Mutating a minibinder against thiamine pyrimidine synthase

The target is thiamine pyrimidine synthase: MTLTRRTVMLSPLALPALAPAAQAQSPRVRITLDWAFQSPNAFALVARERGWFREAGVDVQIDRGQGSGGVPVSLASGTHDVGYADINPAIRFMAENPDRGIICVGILHDRAASCAIVRADGPIRTPKDLEGRRLAAPDFDSGRQLFPAFARAAGIDASRVTFVSVTPALREPLLVRREVDGITGFVTTSALALKGIGMDHAAQRVFLYNDFGLSLYGGCLLTTRAFAERNPAGLRGVVAGMIRGFRSSVSDPEGMLTVLRQVEPLTDVALERERHQLNMDRVVITDHVRQQGISVVDMARLQTSIEAVESSYNLPNRLRADALYTADFLPAVADRRIA

The starting binder: MSVSEEAAKAIKELLRDFARAAKEGMSVEELRRKYAKRLFEIFKKYPLNSYQVARLMYFIAYPGDEESLKSLREALEELGFSEEEIEEIIEELR

Structure prediction before any mutation:
């Protein structure tokens, strides 16, 4: 008995790629990263290399940055359309410049990398033990600038801590040689710098600010309200590509490192693998992210973090979380999972 | 000239100027301030990795120290200097 085949109507709902037909002539979207190309920002390079921006209907330009504090400035001046940066300098910029319309369209880092680091073999075992100690950092260091907020959250008297102002990257040698008792900085930078000069991770004690009640977010996607209004489809395409690149960098770190080395041939792959793992362990992969996905933002937490940043810079508490952050351009949560 | 060759040239020039300033009697505090700043500007301009920056900075901070000299050698090897070039640079720093 021969089975009768039913004619299967192919659904016309099998839509083509997200790009509209006119997209081929759209202006290139100009993206700035926070720094030189390295593993924490290489997800953008992965997305470009794999064609994921193009599949999302956008053509992109990706530029190196000069520090997270410069990204809001580039967006506000119109030299770039979308940026990747630590959210905390953007909060400061927005509080100082509320009319510039900077908005966050995705939060990739569930924790800030801001920390204090001391010698593990020394007397400083808890944040309270920082009282009476000398910490080295540049004047502009965000860990230094946020230290009063950290101290308040951790129950330490910040006025009993002495900061020693140093040129960037000089702080780590001073700790190694015990010229200072500790440093502030980003764990993904300073912990590796210390290891590079003989202070292995086991010789370090890291007080990550998020571990002591200062619950900050970190790396995020920024744009202007004007750009979001002018090119919402392009923005949605960039955000989708960025998230896909970020997920790929989490699940396939060796693929990310290969792309990074192709773009930056002097990349120390072993160093960048270690930086990526440290970033995953301390900054990106939390119980919240495992359970909920990337950029499922707790607005009460974000509001509290905004107020902590404003207070650390002696700014009025004016900036609202719902004016800063929107989920409107993110892909569905199913496309933001990292498990 | 490649970006890596430009970075290596800039580092070599920095170390040569450091050696000259030290021989002319510049204090350790002045050497740190001047050359740590110059090294950081080189790092911002050229894609040096964190280990290279940290190792060079350790030498600048503690130029008479055996561990910092070891760090300098490691950084120069990673920058692609030959053993002969490294020994020439080290001898100039004495």

The structures here are modeled, and every binding effect is a prediction drawn from them, not a measurement.

Q: Binder residue R32, on helix 2, forms a salt bridge with the target's E179. What does R32Y do?

A: It is predicted to impair binding severely, and the model cannot place the binder with confidence. Tyrosine has no positive charge to offer E179, which is a likely cause.

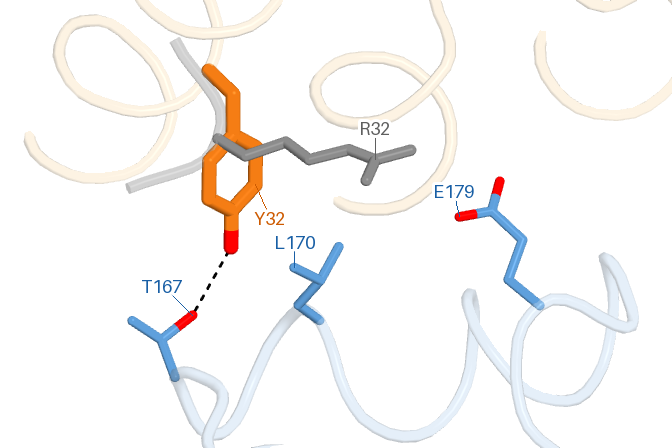
R32Y near target T167, L170 and E179, with the old side chain in gray, the new one in orange and target residues in blue. Throughout, dashed lines are the polar contacts of just the one model drawn; the discussion ignores those that don't recur across predictions.

Q: On helix 3, Y51 rests against target L192, G196 and L271 and hydrogen bonds to E274. How does Y51D fare?

A: The result is a large predicted loss, with no reliable binding position. Aspartate probably covers too little of this nonpolar patch, and it brings a negative charge toward the acidic E274.

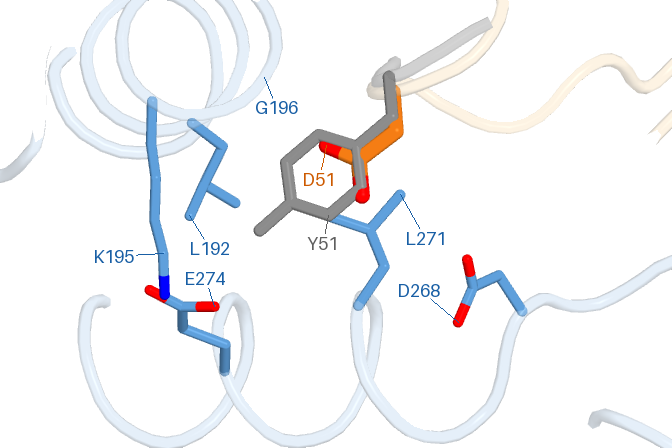
Y51D laid onto the parent's pose, with target L192, G196, L271 and E274.

Q: What if Y51D comes with F43K, S50M and R55K? In the parent, the best design so far, F43 touches target W35, S50 hydrogen bonds to R275, and R55 to the backbone of G196.

A: Predicted binding falls sharply, and the binder's placement is uncertain. Y51D does this much alone, so we learn little about the other mutations.

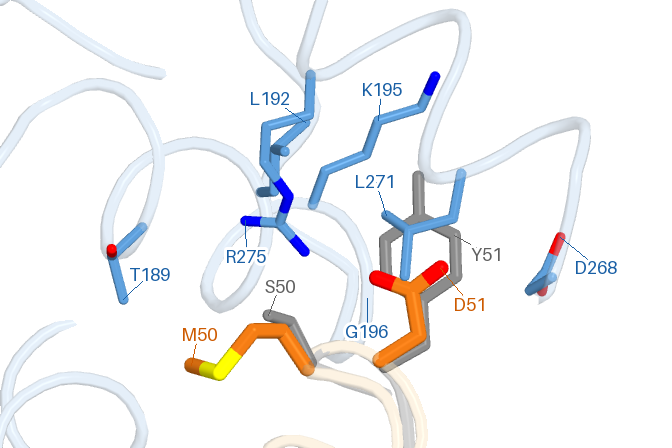
Y51D and S50M laid onto the parent's pose, with target L192, D268, L271 and R275.

Q: How about K37E, N49F, A54G and M57Y together? K37 grazes target T167, the loop residue N49 lies against D268 and L271, A54 meets A193, and M57 meets A169.

A: The set is predicted to impair binding heavily. F49 turns toward the target's W35 and A36, G54 only brushes I197, E37 makes no lasting contact, and Y57 stays on A169. The binder also loses R32's salt bridge, S50's hydrogen bond and F40's contact with target P168. The interface appears to shift, though no single mutation can be blamed.

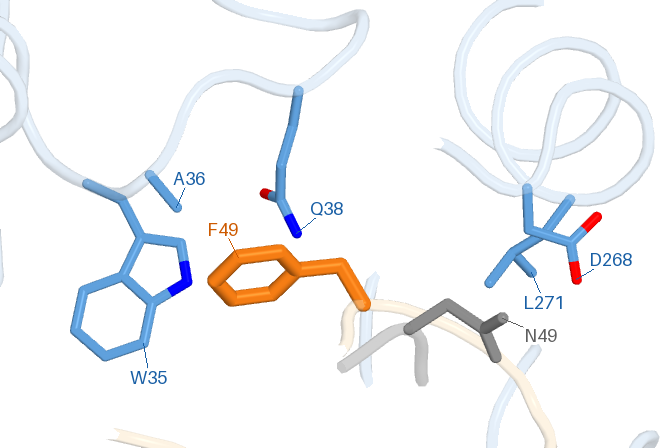
N49F with target W35, A36, D268 and L271.

Q: Y51F removes only the hydroxyl that bonds to target E274, keeping the ring that lies on L192, G196 and L271. What happens?

A: Even this brings a large predicted loss. F51 holds on to G196 and L271 but loses L192 and the hydrogen bond, while binder Y62 packs more against E179. The site may prefer a ring with greater reach and a polar group.

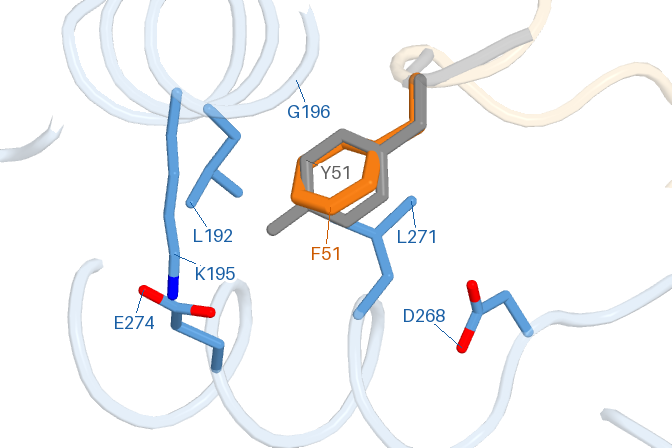
Y51F with target L192, G196, L271 and E274.

Q: What comes of combining F40N, N49Y, Y51H and A54D? The old residues touch target P168, the D268 and L271 pair, the patch around G196, and A193, respectively.

A: Binding is predicted to suffer badly, and no dependable pose emerges. Putting polar side chains on several nonpolar contacts could explain it, but the effects cannot be separated.

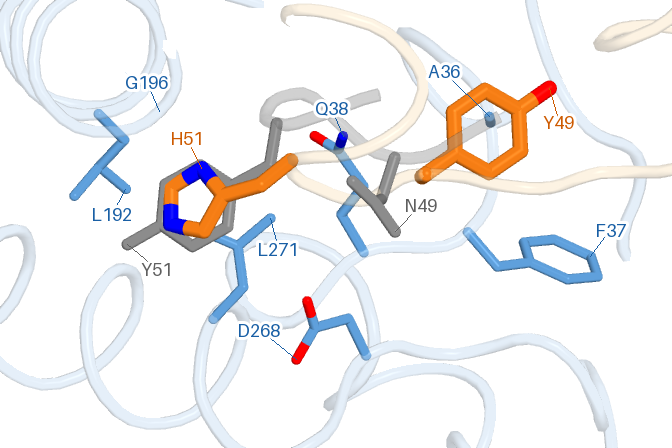
Y51H and N49Y with target Q38, L192, D268 and L271.

Q: M57 on helix 3 lies against target A169. What does trimming it with M57A do?

A: M57A is predicted to improve binding, and this design becomes the parent. Alanine still reaches A169, binder A36 now meets target L170, and binder E78 is no longer close to the like-charged D268. A small side chain may let the helices settle more comfortably on the target.

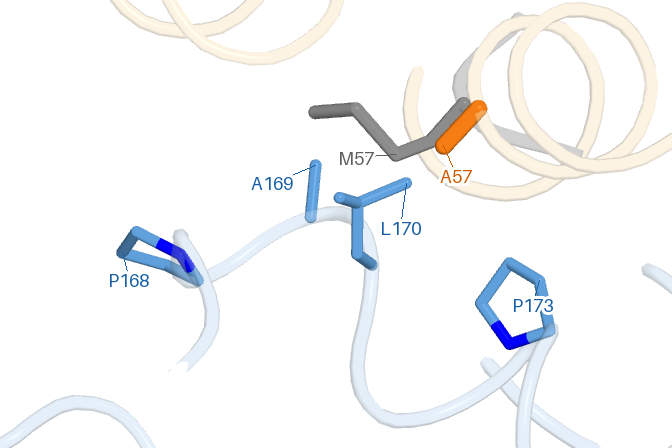
M57A with target P168, A169, L170 and P173.

Q: R32 still pairs with target E179. How does R32M, long and flexible but uncharged, compare?

A: It gives a steep predicted loss. M32 rests on target L170, but the salt bridge is gone and binder E78 is back near D268. Since tyrosine also does poorly here, the positive charge is probably what counts.

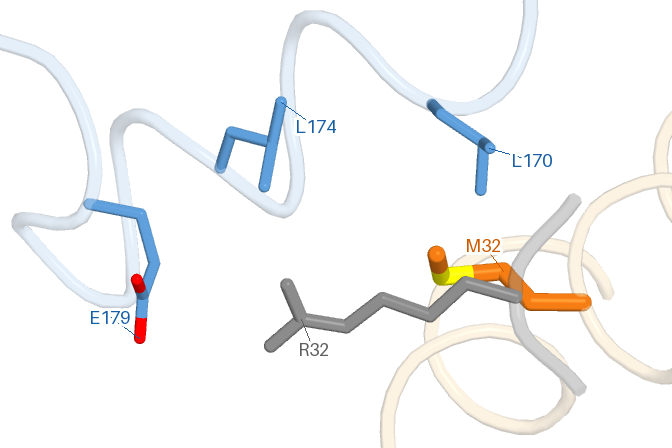
R32M with target L170, L174 and E179.

Q: What about A36M, V53L, R55S and Y62S? A36 touches target L170, V53 skims A169, and R55 bonds to the G196 backbone and leans on I197. Y62, in a loop, covers P173 and R177 and hydrogen bonds to E179.

A: Together they are predicted to impair binding greatly, leaving the binder without a trustworthy position. Crowding near target A169 and L170 may contribute, as may shrinking binder residues 55 and 62.

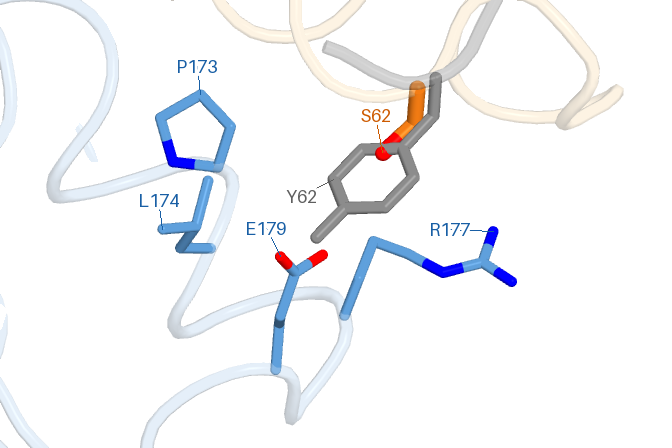
Y62S laid onto the parent's pose, with target P173, L174, R177 and E179.

Q: K37, on helix 2, only grazes target T167. Does K37R matter?

A: Predicted binding is essentially unchanged, so the parent keeps its lysine. Arginine makes the same faint contact, as one might expect from a charge-preserving swap at the rim of an interface.

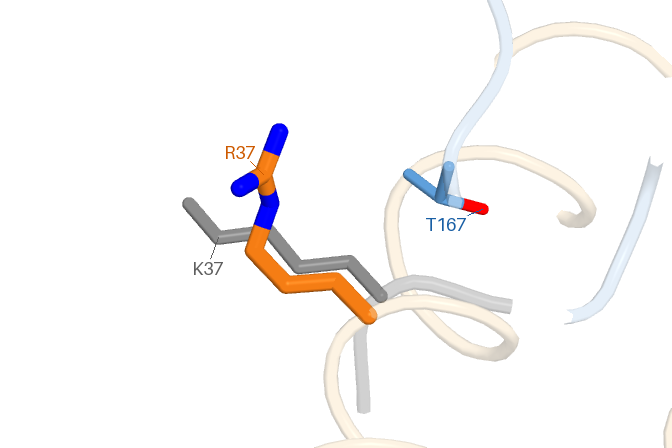
K37R with target T167.

Q: How do S4N, A36K, F43Y and Y62A fare as a group? S4, on helix 1, touches target L266, A36 touches L170, F43 touches W35, and Y62 spans P173, R177 and E179.

A: The group produces a major predicted loss and no convincing pose. Like the set containing A36M and Y62S, it enlarges binder residue 36 and removes the ring at 62. Either could be costly, but neither is tested alone.

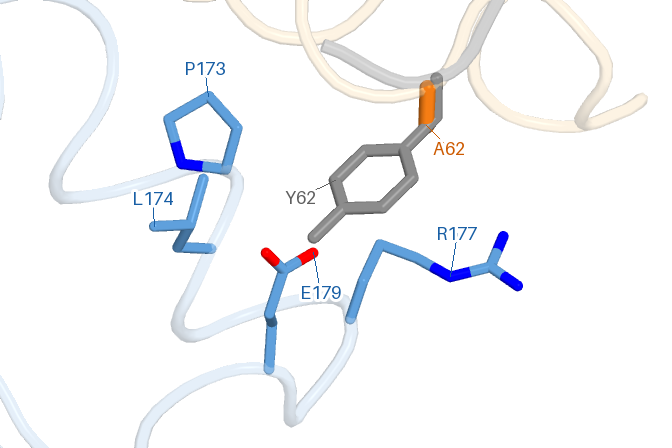
Y62A laid onto the parent's pose, with target P173, L174, R177 and E179.

Q: S71, on helix 4, hardly reaches target I197. What does S71F do?

A: It yields a predicted gain and is carried forward. F71 packs against I197, and binder Y58 picks up a hydrogen bond to R177, although binder E78 again sits near D268. The ring likely covers a hydrophobic side chain that serine left exposed.

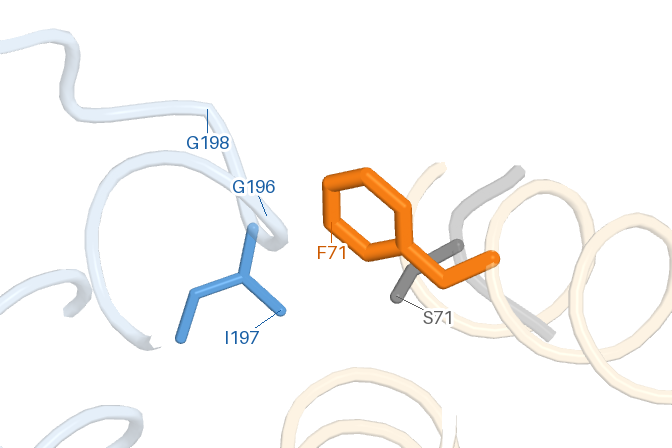
S71F with target G196, I197 and G198.

Q: In this parent, Y51 lies on target G196 and L271, without its earlier bond to E274. What about Y51W?

A: Predicted binding stays about level, and the parent stands. W51 keeps both contacts and hydrogen bonds to the backbone of target L192. Like tyrosine, tryptophan combines a broad ring with a hydrogen bond donor, which may be why it is tolerated. Bonding to E274 itself seems dispensable.

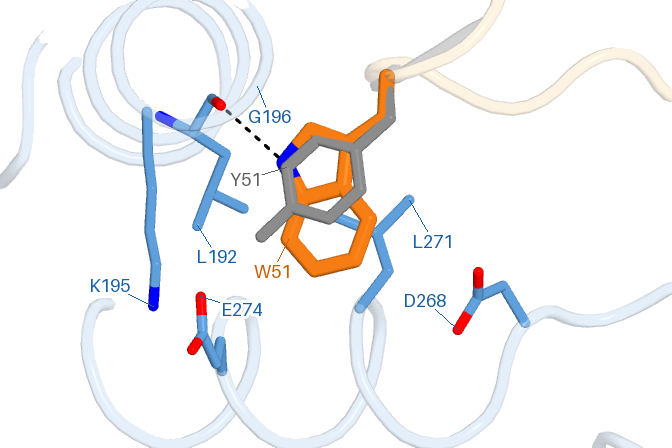
Y51W with target L192, G196, L271 and E274.

Q: What if Y51W is joined by A36G, P47G and Y62F? Y51 lies on target G196 and L271, A36 on L170 and the loop residue P47 on L266. Y62 covers P173, R177 and E179, hydrogen bonding to the last.

A: This combination is predicted to improve binding, and all its mutations enter the parent. W51 bonds to the L192 backbone and adds target D268 to its contacts. F62 gives up the hydrogen bond but extends to L174, while G36 and G47 only brush T167 and L266.

Elsewhere on the binder, R32 meets target L170, N49 bonds to the L266 backbone and S50 meets L271, while S4 leaves L266 and Y58 loses its bond to R177. The glycines may allow a closer fit, but the gain belongs to the set, and Y51W alone is neutral.

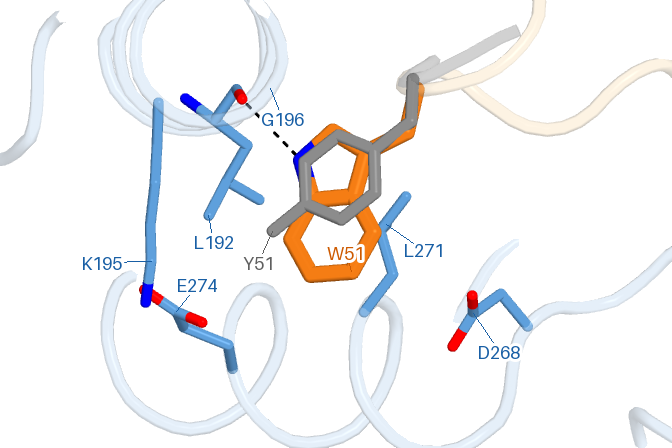
Y51W with target L192, G196, D268 and L271.

Q: A57 sits against target A169. What does the larger A57L do?

A: A large predicted loss follows. L57 touches both A169 and L170, but binder N49 loses its bond to L266, S50 leaves L271, and F62 leaves L174. Bulk here probably props the surfaces apart, which fits alanine also doing better than methionine.

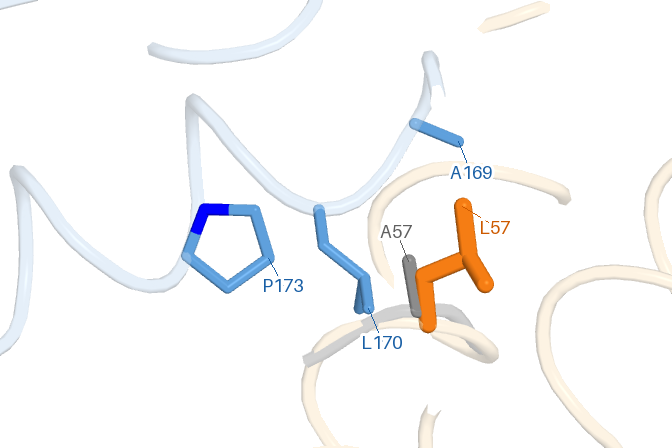
A57L with target A169, L170 and P173.

The best design overall carries A36G, P47G, Y51W, M57A, Y62F and S71F. It shows a large predicted gain over the start, and its interface is modeled with confidence.

Its sequence: MSVSEEAAKAIKELLRDFARAAKEGMSVEELRRKYGKRLFEIFKKYGLNSWQVARLAYFIAFPGDEESLKFLREALEELGFSEEEIEEIIEELR

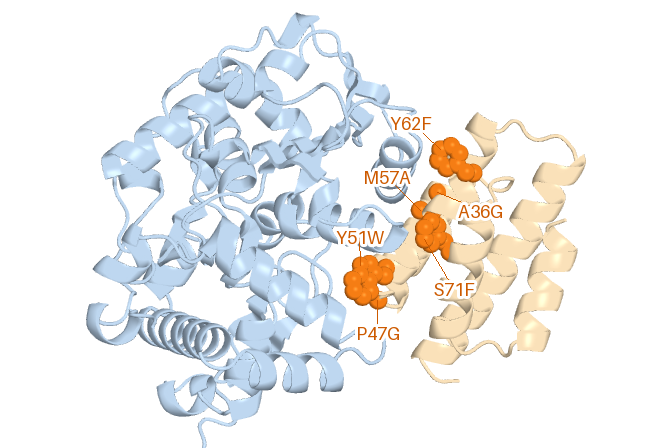
The final complex, with the target in pale blue, the binder in pale orange and the side chains that differ from the start as orange spheres.

So what does this target want? The predictions favor arginine at binder position 32 to pair with target E179, and a large ring with a hydrogen bond donor at 51, tyrosine or tryptophan, over G196 and L271. They favor a small residue at 57 against A169, and phenylalanine at 71 on I197.

Other positions have less direct support. Binder aromatics F40 and F43 cover target W35, Y58 and F62 cover the stretch from P173 to E179, and small A54 faces A193. Binder N49, S50 and R55 supply hydrogen bonds, and D65 forms a salt bridge with target R177.

The clearest things to avoid in the binder are an uncharged residue at 32, aspartate or phenylalanine at 51, and bulk at 57. Enlarging 36 or removing the ring at 62 also looks risky, though that evidence comes only from combined mutations.